The target was an HTH hxlR-type domain-containing protein from Bacteroidota.

Target sequence: MGMKKPIHTIETCNQSIGAVRDALYVLNGKWKLPLIVALSEGPKRFKEIQRALKDITPRVLSKELRELEQNEFVKREVFNTVPVSVIYELTEYSSCLDEVIESLRVFGMKHRERIIGVHHKDPEFALQDEEV

Starting minibinder sequence: HISPEEAVKLLKKQLKKVKGEAKKELKSKFKDHDEMDFDQFSNVFFSMLVIPEVDEAIDDKVLKVITKALDNGDEEMVKALKKMFKELLKQ

Co-folded model of the target and the binder:
């Protein structure tokens, strides 16, 4: 009896859980993804990022930028202008997050519509969903 | 609570502890501070916190007082900070 294991084993599921957990660890907290989205519009100075994120404190923002830089999603550019300019921008590697962010956006919109749609139930719409 | 003047004095003392490559980077960020307007100075000031040794040196109380002043457009705070950095970076 030489049956091969299914490709969907407990080991494969555990590897997926581990990979998802690793991704969430790198993108943890409430600020990393919004920060990446803010920088997707183009390079920004520190205060411009802070204004885009609104309620973030300078110390929290500096920590988030440092962590994103360590993981190679953000780079700091220093321009030798007078006065010196410091600009933050996304790295090329950060493009690997484009699909992640789009999926989160789509899910967020679907979930919001589900919640708001429950409050806007119209008998006619509900019957249309049940038509055979 | 500490006064804005006390916060600047404490900031200078705390930043004197920054040495080596971190001090070199700090000096580079502020070499043109006399030519910065309010917004330019504020951006450079907060960007220094990305340097781990700088972030570690500054007490949270000190940073909160200065942050509040800069967020409120306090030009006297910028003037005081510019004077502090001029003295700090002479070395």
């Amino acid at each position: 009896m030489g049956m091969k294991k299914p490709i969907h084993t407990i080991e494969t599921c555990n590897q997926s859980i581990g990979a998802v957990r690793d991704a969430l660890y790198v993108l943890n907290g409430k600020w990393k993804l919004p920060l990446i989205v803010a920088l997707s519009e183009g390079p920004k100075r520190f205060k411009e990022i802070q204004r885009a994120l609104k309620d973030i404190t300078p110390r929290v923002l500096s920590k988030e930028l440092r962590e994103l830089e360590q993981n190679e999603f953000v780079k700091r550019e220093v321009f030798n202008t007078v006065p010196v300019s410091v600009i933050y921008e996304l790295t090329e590697y950060s493009s690997c997050l484009d699909e992640v962010i789009e999926s989160l956006r789509v899910f967020g919109m679907k979930h919001r519509e589900r919640i708001i749609g429950v409050h806007h139930k119209d008998p006619e719409f509900a019957l249309q969903d049940e038509e055979v | 609570h500490i006064s804005p003047e006390e916060a600047v004095k404490l900031l200078k003392k705390q930043l004197k502890k920054v040495k080596g490559e971190a001090k070199k980077e700090l000096k580079s960020k502020f070499k043109d501070h006399d030519e910065m307007d309010f917004d330019q100075f504020s951006n450079v000031f907060f960007s220094m916190l990305v340097i781990p040794e700088v972030d570690e040196a500054i007490d949270d109380k000190v940073l909160k007082v200065i942050t509040k002043a800069l967020d409120n457009g306090d030009e006297e705070m910028v003037k005081a900070l510019k004077k502090m950095f001029k003295e700090l970076l002479k070395q």

All structures and all effects on binding described here were computed by a structure prediction model, and none was measured at the bench.

The first variant, D55R, was a far poorer predicted binder than the starting design, which served as the initial baseline. Binder D55, in helix 4, had formed salt bridges with target R59 and R66 and a backbone hydrogen bond to R59. With arginine there, the complex could not be modelled with confidence. A long, positively charged side chain was probably both crowded and repelled beside these target arginines.

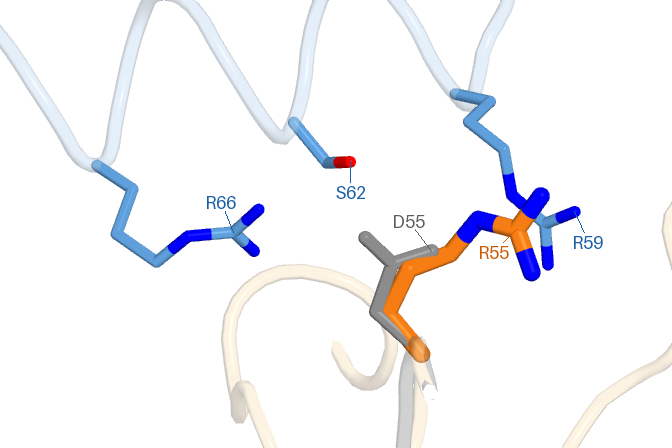
D55R is shown near target R59, S62 and R66, with the variant laid onto the earlier pose, the old side chain in gray, the new one in orange and target residues in blue. Throughout, dashed lines are the polar contacts of just the one model drawn; the text follows the consensus of the predictions, so the two can differ.

L49I, in binder helix 3, left predicted binding essentially unchanged and was not kept. The leucine had rested against target P58, whereas the isoleucine lay against target S62, and both made a backbone hydrogen bond to target R66. Binder E35 also picked up a contact with target P83. The two similarly sized hydrophobic residues appeared to be interchangeable here.

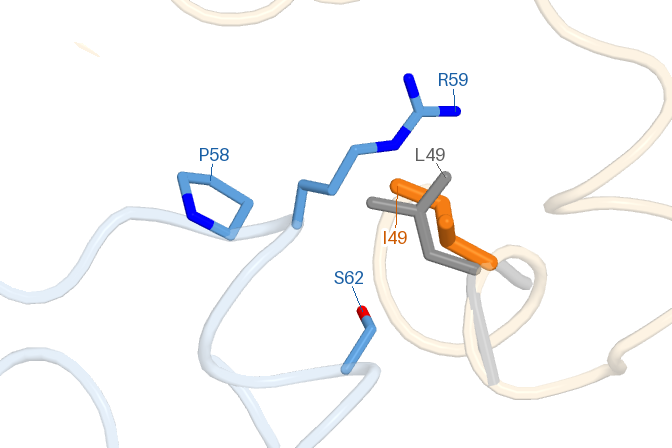
L49I is shown with target P58, R59 and S62.

L63R gave a much poorer predicted binder. In the baseline, L63 of binder helix 5 lay against target R59, but the variant had no reliable pose. Leucine can cover the nonpolar parts of an arginine side chain, and replacing it with a longer residue of the same charge as R59 likely disrupted that fit.

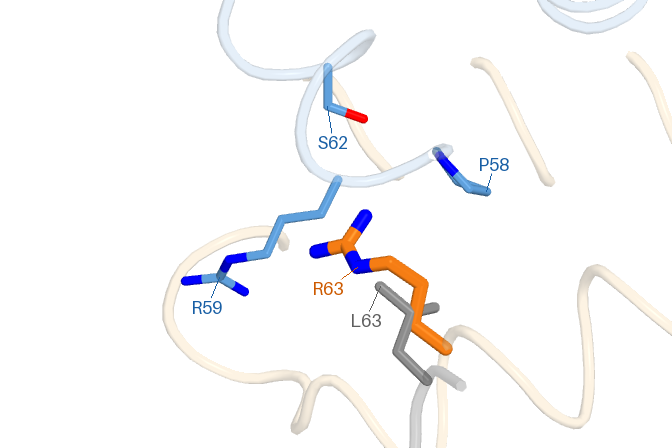
L63R is shown with target P58, R59 and S62.

The variant combining S42Y, N43E and L63W was also a poorer predicted binder. In binder helix 3, S42 had only grazed target K47, while N43 had packed against target R45 and K47 and hydrogen-bonded to the backbone of target F46 and K47. Binder L63 had contacted target R59. Glutamate lacks the hydrogen-bond donor of the asparagine amide, and the aromatic residues added considerable bulk, but the resulting pose was uncertain and the loss could not be assigned to any one substitution.

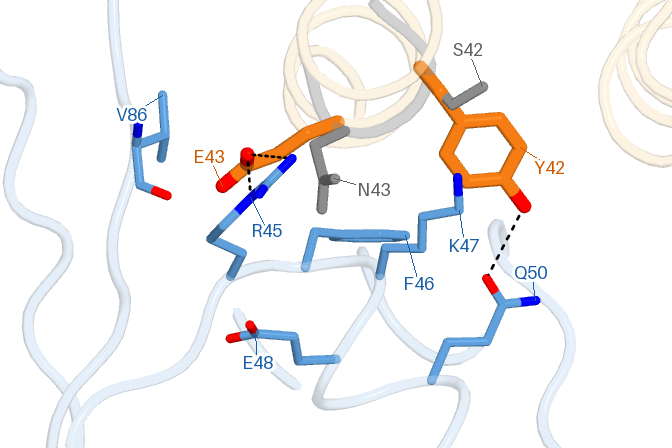
N43E and S42Y are shown with target R45, F46, K47, E48, Q50 and V86.

A poorer predicted binder resulted from F46W in helix 3. The binder's phenylalanine had packed against the target's own F46, as well as target K47 and P58. No dependable placement was found for the tryptophan variant, suggesting that this site lacked room for a larger ring system.

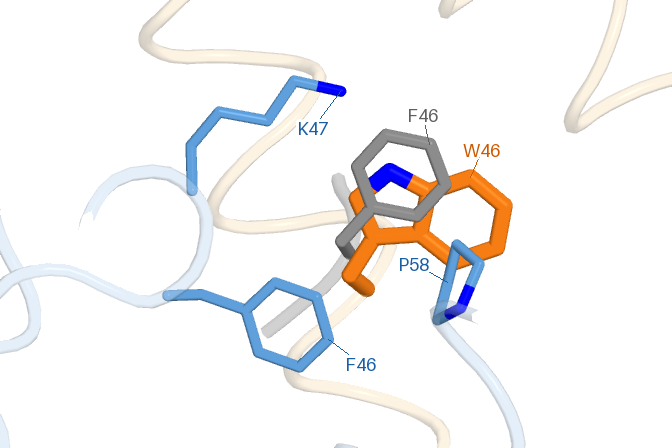
Binder F46W is shown with target F46, K47 and P58.

Q40E, also in helix 3, was neither a better nor a poorer predicted binder, and the baseline was retained. Glutamine and glutamate both packed against target P83. Their nearly identical shapes would explain this, since contact with a proline ring has little use for charge.

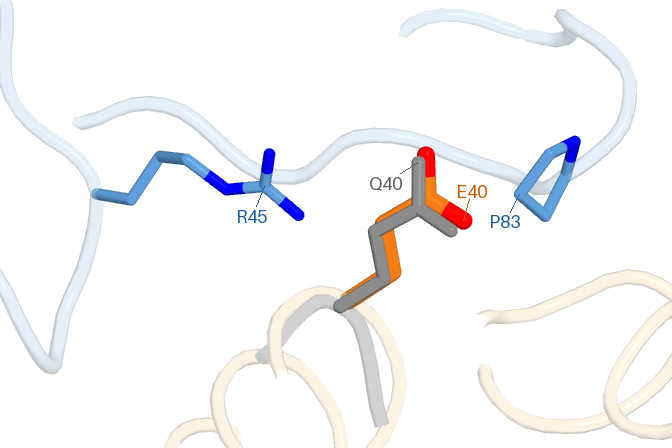
Q40E is shown with target R45 and P83.

With D55Q, the design became a poorer predicted binder. The aspartate's salt bridges with target R59 and R66 were unavailable to the neutral glutamine, and the model could not settle on a pose. One interpretation was that a longer side chain took up space between the arginines without offering a compensating charge.

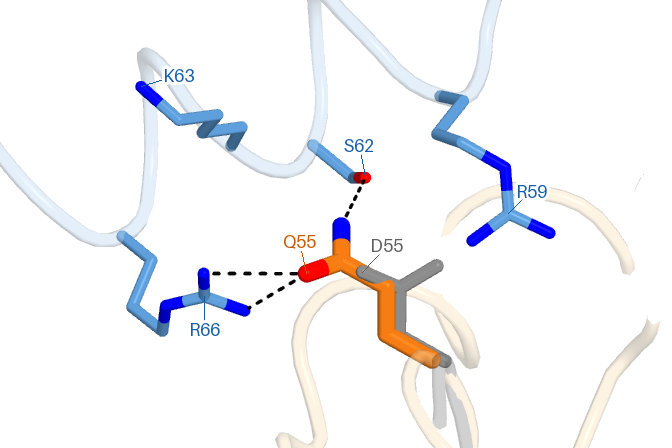
D55Q is shown with target R59, S62, K63 and R66.

I58A likewise made a poorer predicted binder. I58, in the binder loop between helices 4 and 5, had hydrogen-bonded to target R59 through its backbone, and the variant could not be placed reliably. Alanine has the same backbone groups, so that contact alone did not explain the result. The isoleucine side chain may have helped hold the loop in shape.

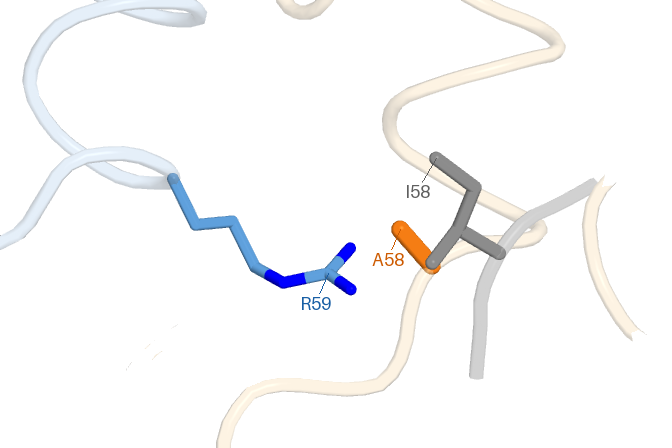
I58A is shown with target R59.

Together, D55F, I58L and T67F produced a poorer predicted binder. Binder D55 and I58 had both engaged target R59, D55 had also paired with target R66, and T67 in helix 5 had sat against target P58. The variant's pose was too uncertain to show new contacts. The bulky rings may have crowded this target helix, although the individual effects were not separated.

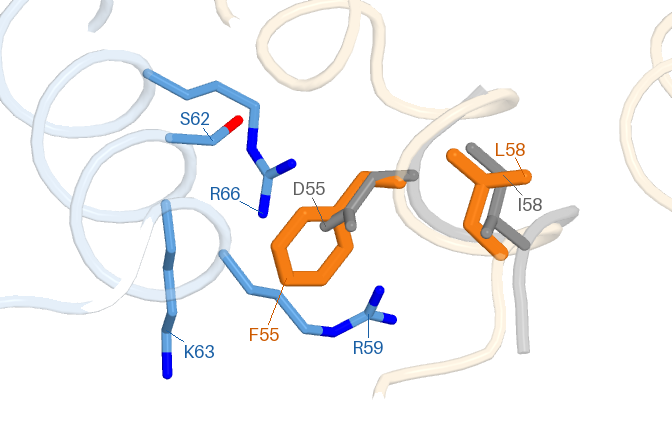
D55F and I58L are shown with target R59, S62, K63 and R66.

D55G was a far better predicted binder and became the baseline. Glycine gave up the salt bridges with target R59 and R66 but preserved the backbone hydrogen bond to R59. Elsewhere, binder V50 gained a packing contact with target R66, and binder E35 gained one with target P83. The salt bridges were therefore dispensable in the model. Given the losses with arginine and glutamine, the simplest inference was that space was limited at this position, and that removing the side chain let the binder settle more snugly against the target.

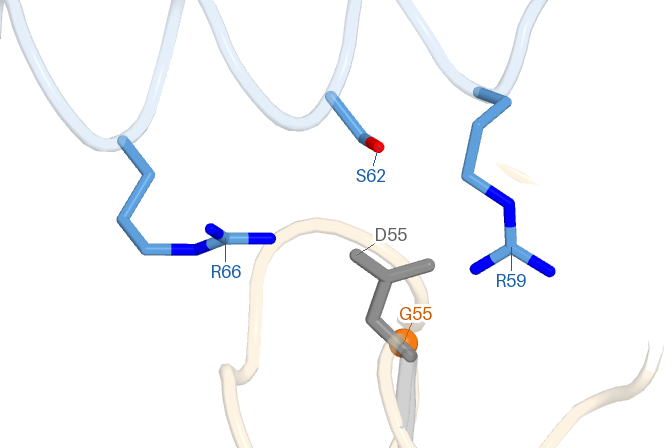
D55G is shown with target R59, S62 and R66.

Adding D32N, H33L and F46G yielded a better predicted binder, and all three were carried forward. In the loop preceding binder helix 3, D32 had contacted target P83, and N32 extended this to target V82. Binder position 33 made no consistent target contact as either histidine or leucine. Binder G46 lost the phenylalanine's packing against target F46, K47 and P58, keeping only a glancing contact with target F46.

Other residues of binder helix 3 made new contacts: S42 packed against target K47, S47 hydrogen-bonded to target Y88, and V50 packed against target F46. Removing the ring may have allowed the helix to seat differently, in keeping with the loss seen for tryptophan, but no variant isolated which substitution was responsible.

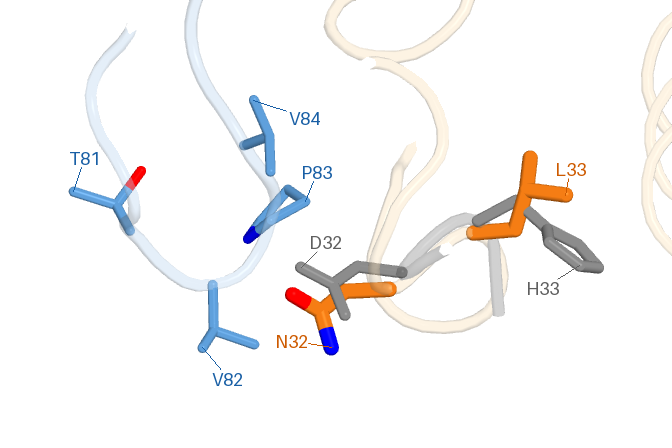
D32N and H33L are shown with target T81, V82, P83 and V84.

E25S, in binder helix 2, made no appreciable difference to predicted binding and was not adopted. The glutamate had formed a salt bridge with target R76, whereas the serine had no persistent partner on the target. That ion pair evidently contributed little, as is common for salt bridges exposed to water.

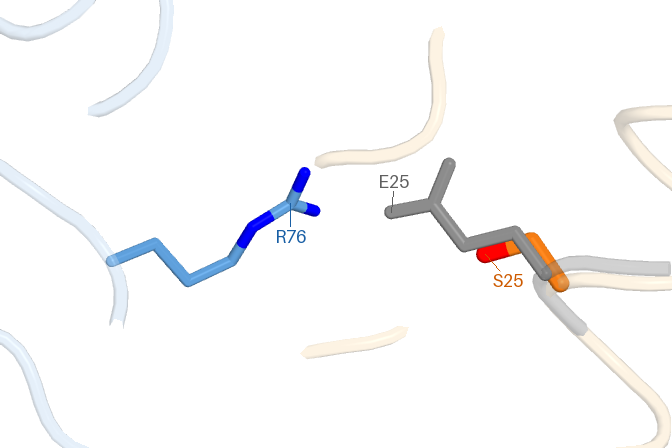
E25S is shown with target R76.

One turn further along helix 2, K29L gave a better predicted binder and joined the baseline. The lysine had placed its positive charge close to target R76. The leucine instead lightly brushed target V78, V84 and V86. Because these hydrophobic contacts were marginal, relief of charge repulsion may have mattered at least as much as the new packing.

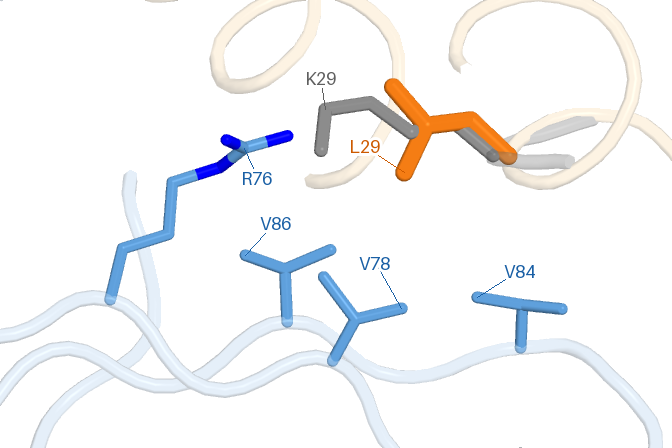
K29L is shown with target R76, V78, V84 and V86.

Tested again on this baseline, Q40E was once more an equivalent predicted binder and was set aside. Binder residue 40 stayed against target P83 as either glutamine or glutamate, so its apparent indifference to charge had survived the intervening changes.

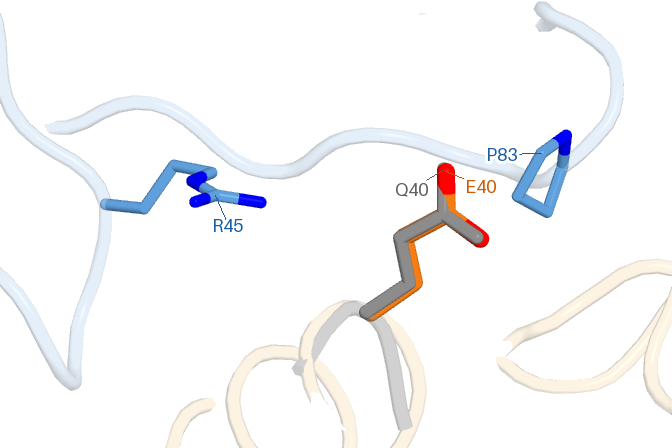
Q40E on the updated baseline is shown with target R45 and P83.

The M36N variant was a poorer predicted binder than the baseline. M36, in the loop before binder helix 3, had packed against target P83, while the shorter, polar asparagine made no lasting target contact. Binder N32 also lost its contact with P83, and binder E35 came away from target V82 and P83. A new hydrogen bond from binder Q40 to the backbone of target V84 did not compensate. The methionine thus seemed to anchor the surrounding loop on this nonpolar part of the target.

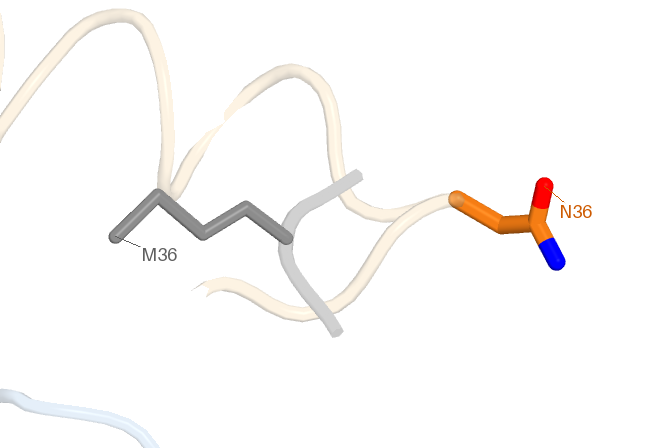
M36N is shown with the old binder laid onto the new pose, where no target residue is close enough to be drawn.

P52Y, in binder helix 4, was a comparable predicted binder and was not retained. Proline and tyrosine each packed against target R66. The site apparently had room for an aromatic ring but gained nothing from it.

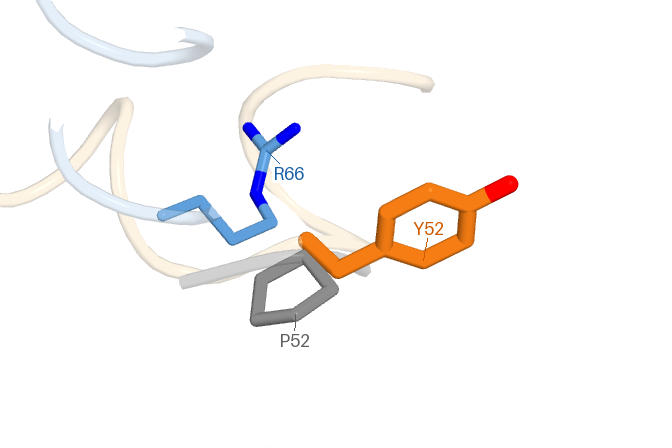
P52Y is shown with target R66.

The best design overall carried K29L, D32N, H33L, F46G and D55G. It was a far better predicted binder than the starting design, and its interface was modelled with confidence.

Final minibinder sequence: HISPEEAVKLLKKQLKKVKGEAKKELKSLFKNLDEMDFDQFSNVFGSMLVIPEVGEAIDDKVLKVITKALDNGDEEMVKALKKMFKELLKQ

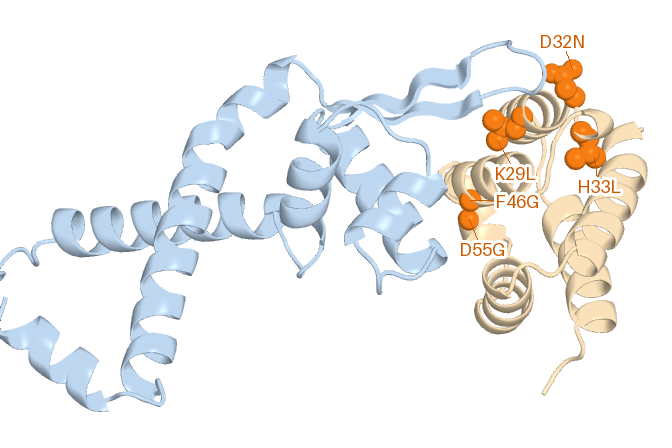
The whole final complex is shown with the target in pale blue, the binder in pale orange and the side chains that differ from the start as orange spheres.

Overall, the predictions favored a close fit along the target helix bearing P58, R59, S62, L65 and R66. Binder L49, V50, P52, L63 and T67 supplied mostly nonpolar packing there, the backbones of L49, V50, G55 and I58 made hydrogen bonds, and D60 paired with target R59. Glycine was the preferred residue at binder position 55 and, with less certainty, at 46. Around target R45, F46, K47 and Y88, the final model relied on polar binder residues: N43 and S47 for hydrogen bonds, and D39 and D71 for salt bridges, although none of these was varied alone. The target's V82 and P83 were covered by binder N32, E35, M36 and Q40, with hydrophobic methionine preferred to asparagine at 36. Binder positions 25, 40, 49 and 52 tolerated the alternatives tried. The predictions disfavored positive charge facing the target's arginines at binder positions 29, 55 and 63, added bulk at 46 and 55, and shortening of the hydrophobic side chains at 36 and 58.